# Designing a minibinder against the acetyl-CoA carboxylase alpha subunit

A phenylalanine on a helix of the acetyl-CoA carboxylase alpha subunit lay at the heart of a hydrophobic site, bordered by strands and rimmed with charged residues. An 85-residue minibinder began with its first helix along this site and its second and third helices on the flanks.

Target sequence: MAQFEPGHLHIQRAALQPNDFSYDINLHYEVLHDASRGKYVHFNVEGHINDKPFKDEFDLDKNEWYNFASSADHIARRNGLPTTSVLSLSMHSHYDACFEDIRDRIGAQSGDAVSAEHLDPHG

Starting binder: DDDDEEELLEEVIAAFIIIGLRTYRRLKKAKDDPEERKKIKNEGYKLIGRLIKDAFPSLKDKKKRKKLLSVGKEIMEAVEKEANQ

All structures and effects on binding were computed, not measured. Each design was made from the baseline, the best binder so far, and compared with it. Mutated residues always belong to the binder.

1. Val79, which grazed target Phe68 from helix 3, was mutated to Trp. The modelled interface deteriorated. The indole rested against Phe68, but binder Glu11, Ile18 and Arg22 lost contacts while others formed, suggesting that its bulk shifted helix 1.

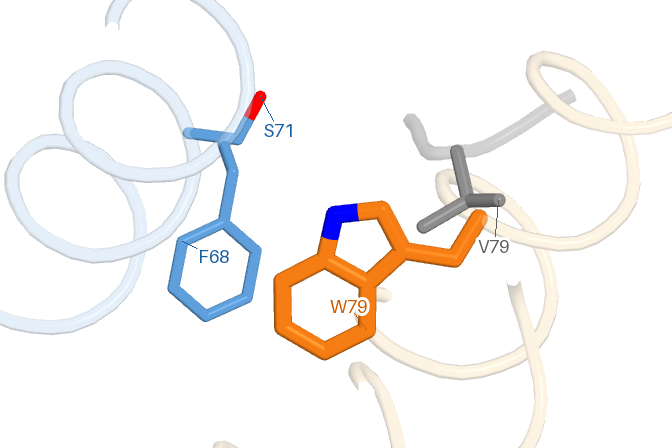
Val79 to Trp beside target Phe68 and Ser71, with the old side chain gray, the new one orange and target residues blue. These views use one predicted model apiece and draw its polar contacts as dashes; the text goes by what most predictions agree on, which may be fewer bonds.

2. Leu21 to Phe, Tyr24 to Phe and Arg26 to Lys were combined in helix 1. Leu21 had sat among target Phe43, Phe58, Leu60, Trp65 and Phe68, Tyr24 against target Leu60 and Glu64, and Arg26 near target Asp56. Binding was predicted to weaken sharply, and no reliable complex emerged. Crowding at position 21 was a plausible but unisolated cause.

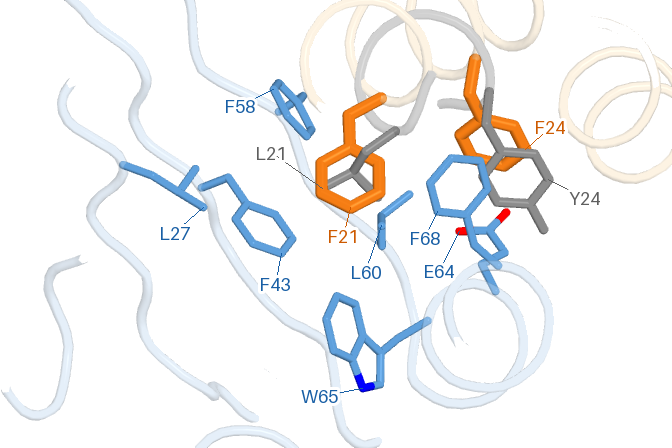
Leu21 to Phe and Tyr24 to Phe, with target Phe43, Phe58, Glu64 and Phe68.

3. This design joined Glu10 to Leu, Ile17 to Met and Glu74 to Tyr. Glu10 had skimmed target Pro82, Ile17 had met target Phe68 and Leu87, and Glu74 had engaged target Ile75, Arg78 and Asn79. The modelled interface deteriorated severely, leaving the binder's placement uncertain. Losing the salt bridge to Arg78 may have contributed.

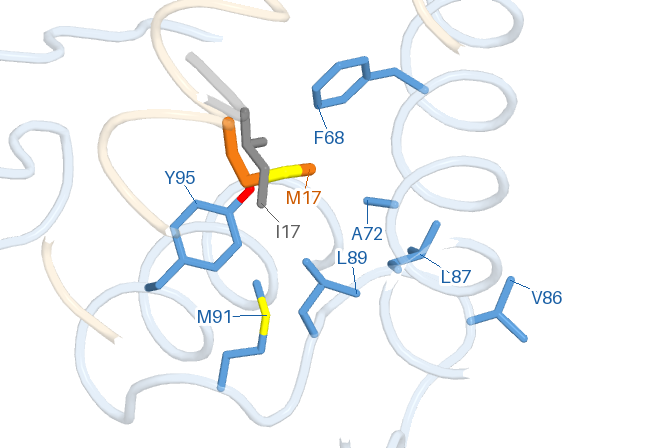
Ile17 to Met near target Phe68, Ala72 and Leu87.

4. Leu8 to Gln, Ile17 to Tyr and Val71 to Arg replaced side chains touching, respectively, the target's Arg13, its Phe68 and Leu87, and its Asn79. Predicted binding weakened greatly. The binder could not be placed reliably, so contacts offered no explanation, although every mutation made an aliphatic position more polar.

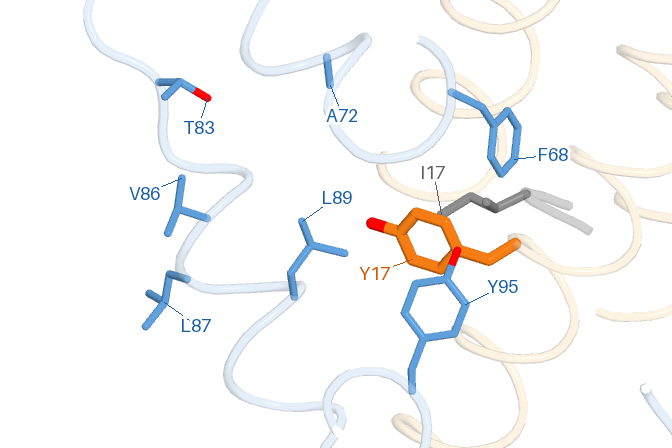
Ile17 to Tyr near target Phe68, Leu87 and Tyr95.

5. Asp54 to Tyr altered a helix 2 residue that lay against target Phe21 and hydrogen-bonded to target Asn50. The modelled interface improved, and this became the baseline. The ring contacted both residues, while binder Leu47 reached target Ile49 and binder Leu51 reached target Tyr23. Better hydrophobic packing along helix 2 probably outweighed the lost hydrogen bond.

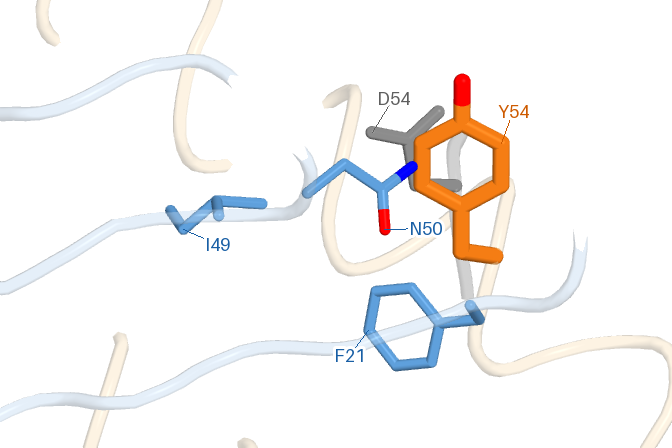
Asp54 to Tyr beside target Phe21, Ile49 and Asn50.

6. Ala14, in helix 1 against target Ile11 and Tyr95, was mutated to Glu. This was predicted to weaken binding. Glutamate kept only Tyr95, and the newly gained contacts of binder Leu47 and Leu51 disappeared, perhaps because the longer side chain altered the binder's seating.

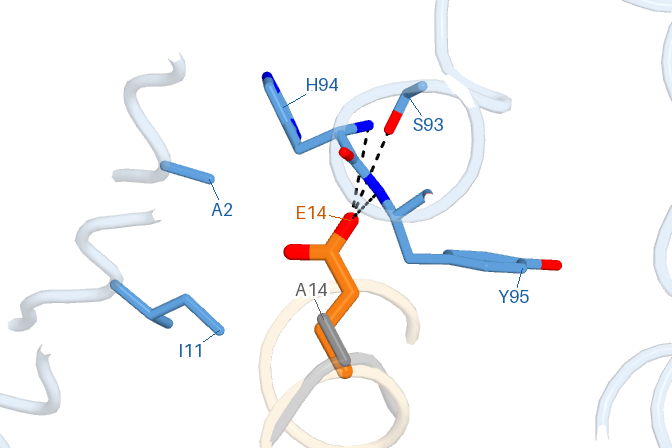
Ala14 to Glu near target Ile11, His94 and Tyr95.

7. Glu11 to Ile replaced a helix 1 residue that touched target Ile11 and hydrogen-bonded to the target's Tyr23 and Met1 backbone. The modelled interface deteriorated. Isoleucine still touched Met1 and Tyr23, but its side chain cannot accept hydrogen bonds, the likely reason for the decline.

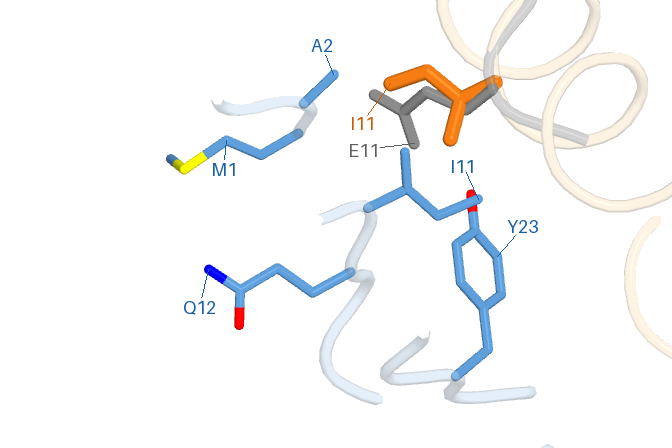
Glu11 to Ile beside target Met1, Ile11 and Tyr23.

8. Leu21 to Trp enlarged the residue enclosed by target Phe43, Phe58, Leu60 and Phe68. Binding was predicted to weaken markedly. Tryptophan additionally reached target Leu27 and Phe99, but binder Ile17 lost target Phe68 and Tyr95, and binder Lys28 lost its salt bridge to target Glu64. Overfilling one pocket apparently disturbed its neighbours.

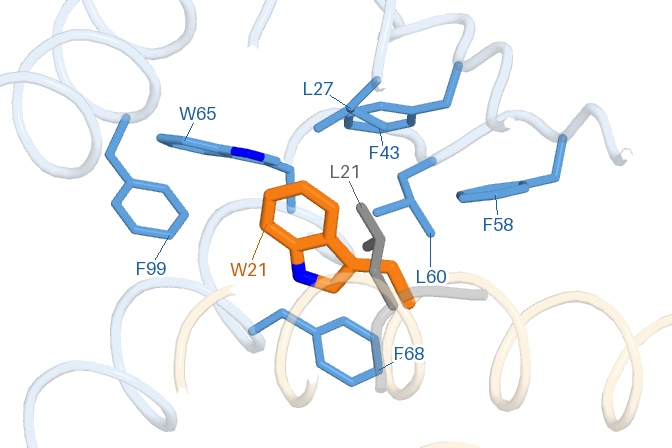
Leu21 to Trp among target Leu27, Phe43, Phe58, Phe68 and Phe99.

9. Leu51, resting on target Tyr23 and Ile49 from helix 2, was mutated to Gly. The modelled interface deteriorated. Glycine only brushed target Phe21, and the contacts of helix 1 rearranged, as though a hydrophobic support had been removed.

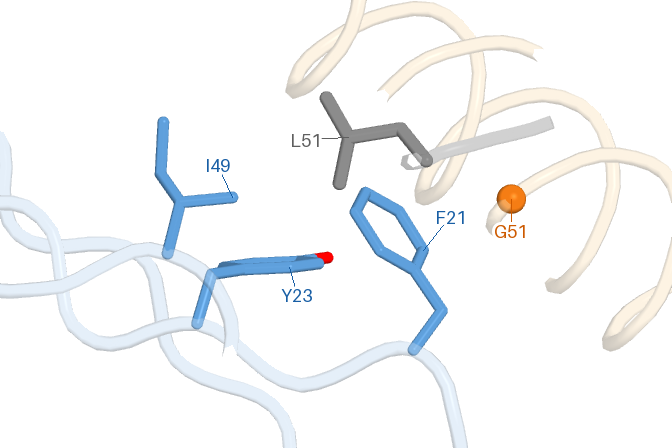
Leu51 to Gly near target Phe21, Tyr23 and Ile49.

10. Leu51 to Ala put a methyl group where leucine had met target Tyr23 and Ile49. Predicted binding weakened drastically, with no dependable binding arrangement. This again suggested a need for leucine's bulk, though why alanine fared worse than glycine remained unexplained.

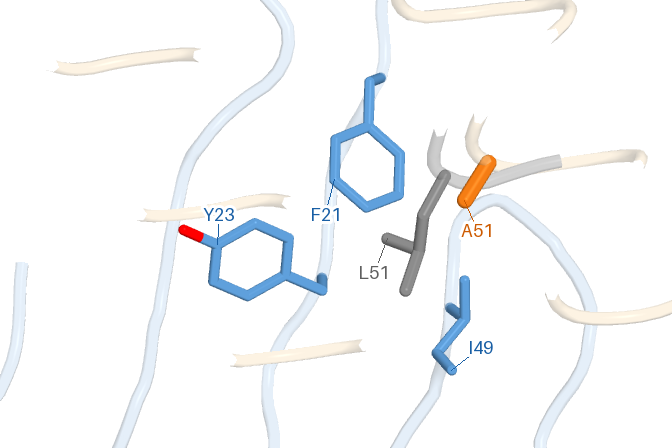
Leu51 to Ala near target Phe21, Tyr23 and Ile49.

11. Ser58 of helix 2, in marginal contact with target Arg13, was mutated to Lys. The modelled interface improved greatly, giving a new baseline. Lysine formed a salt bridge with Asp20 in a target loop, and binder Tyr24 gained contact with target Phe68. A long, positive side chain probably suited the acidic loop residue.

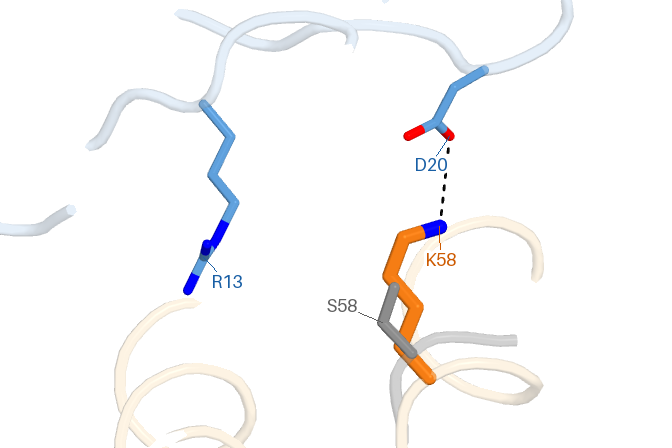
Ser58 to Lys with target Arg13 and Asp20.

12. Helix 1 received Glu10 to Tyr, Ala15 to Phe and Arg22 to Trp. Glu10 had grazed target Pro82, Ser93 and His94, and Ala15 target Ile11 and Ile25, while Arg22 had touched target Phe54 and paired with target Asp56. Together they were predicted to weaken binding substantially. Each new ring found hydrophobic partners, but the Asp56 salt bridge gave way to a hydrogen bond, and binder Leu21 lost target Phe43 and Leu60. The combined bulk may have unseated the helix.

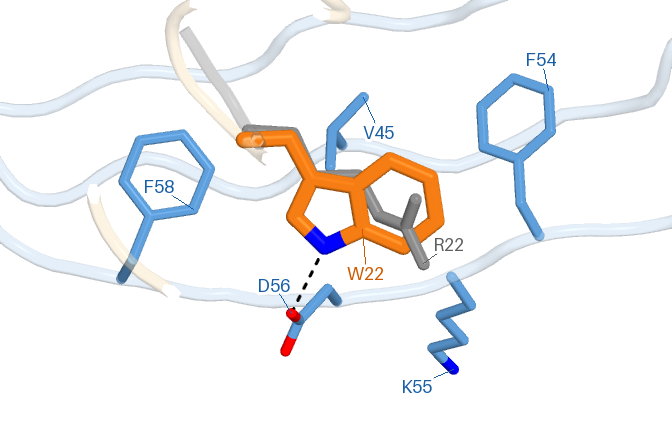
Arg22 to Trp near target Val45, Phe54, Asp56 and Phe58.

13. Ala14 to Glu was tried on the baseline carrying Lys58, where alanine touched target Tyr95. The modelled interface was essentially unchanged, and the baseline stood. Glutamate now hydrogen-bonded to the backbone of target His94 and Tyr95, possibly offsetting the cost of accommodating its charge.

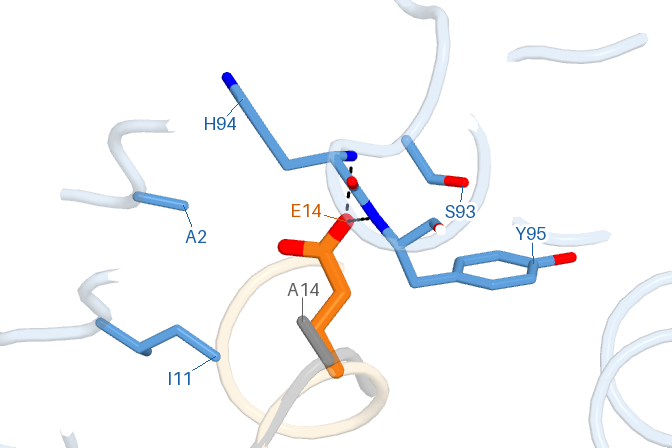
Ala14 to Glu beside target Ser93, His94 and Tyr95.

14. Tyr54 to Gly removed a ring lying against target Arg13, Asp20, Phe21 and Tyr23. The mutation was predicted to strengthen binding and was carried forward. Glycine scarcely met Phe21, but binder Ala55 regained contact with it, and binder Arg22 with target Phe58. The contacts did not fully explain the gain. Since both tyrosine and glycine lack the original aspartate's charge, removing that charge may have mattered more than adding a ring.

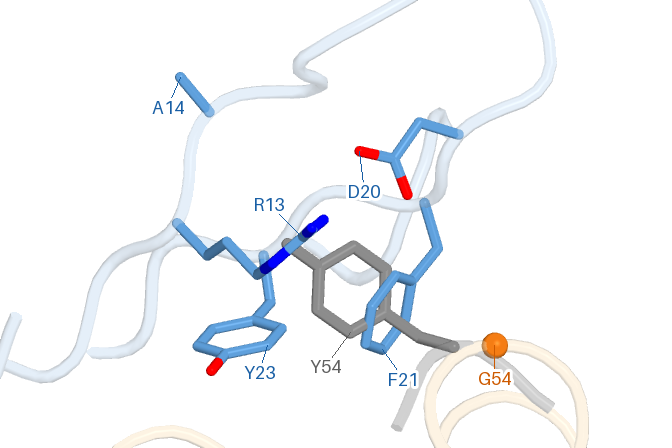
Tyr54 to Gly near target Arg13, Asp20, Phe21 and Tyr23.

15. Glu10, leaning on target His92, was mutated to Met. Predicted binding stayed about the same, and the mutation was not kept. Methionine added contact with target Met91, perhaps balanced by packing lost at binder Glu11 and Lys28.

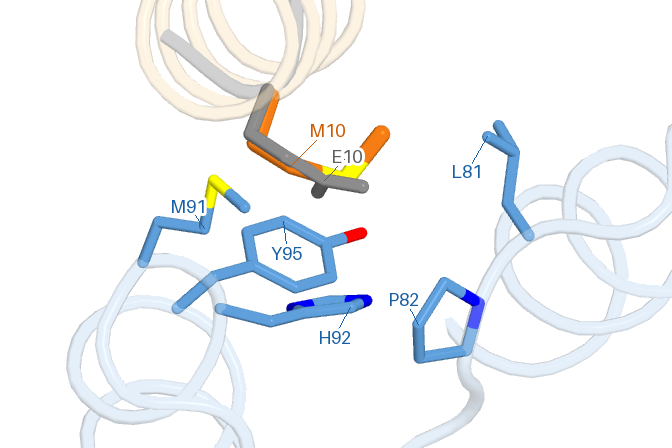
Glu10 to Met beside target Met91 and His92.

16. Leu9 to Tyr, Glu11 to Asp and Ala14 to Glu were made together. Leu9 had lacked a consistent partner, Glu11 had hydrogen-bonded to target Met1 and Tyr23, and Ala14 had touched target Ile11 and Tyr95. The modelled interface improved, and all three were kept. Tyr9 and Glu14 both met target Leu81 and hydrogen-bonded to the target backbone, at Asn79 and Tyr95 respectively. Asp11 preserved glutamate's bonds and also reached the backbone of target Ala2. These backbone bonds plausibly helped, but no single mutation could be credited.

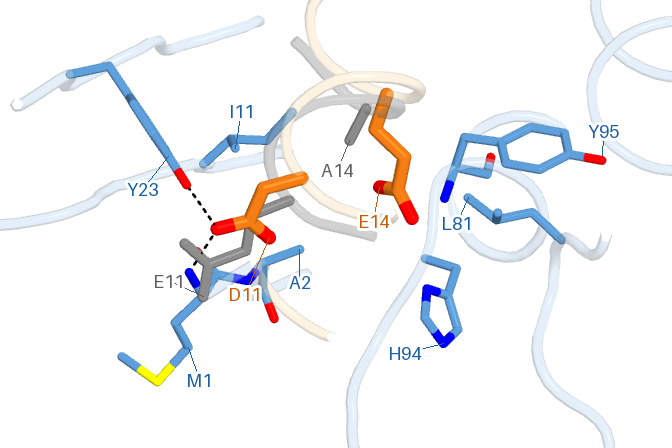
Glu11 to Asp and Ala14 to Glu, with target Met1, Ala2, Tyr23, Leu81 and Tyr95.

Design 16 was the best overall, with a confidently modelled interface far better than the starting one. It carried Leu9 to Tyr, Glu11 to Asp, Ala14 to Glu, Asp54 to Gly (by way of Tyr) and Ser58 to Lys.

Final binder: DDDDEEELYEDVIEAFIIIGLRTYRRLKKAKDDPEERKKIKNEGYKLIGRLIKGAFPKLKDKKKRKKLLSVGKEIMEAVEKEANQ

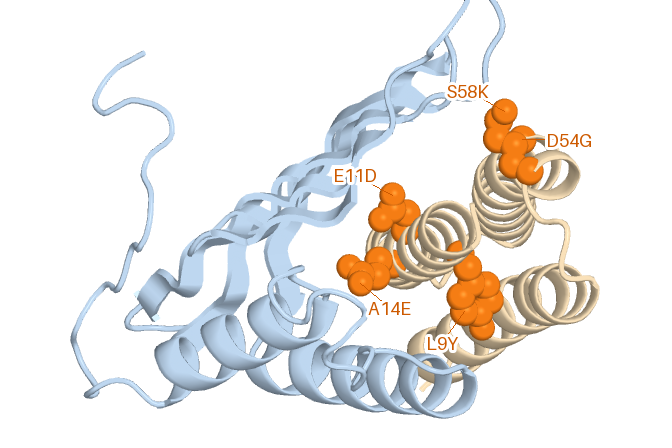
The final complex, with the target pale blue, the binder pale orange and side chains that differ from the start as orange spheres.

The predictions favored an aliphatic centre on the binder: Leu21 among target Phe43, Phe58 and Phe68, Ile17 against target Phe68 and Tyr95, Ile18 on the target's strands, and Leu51 on target Ile49. Of these, only positions 21 and 51 were tested alone.

Around that centre, they favored a carboxylate at binder position 11 for target Met1 and Tyr23, lysine at 58 for target Asp20, and an uncharged residue at 54. Binder Tyr9 and Glu14 were favored only as a set with Asp11. Salt bridges from binder Arg22, Lys28 and Glu74 to target Asp56, Glu64 and Arg78, respectively, completed the rim. The changes to avoid were enlarging Leu21 or Val79, shortening Leu51, and making position 11 nonpolar. Large rings often gained local contacts while the modelled interface as a whole deteriorated.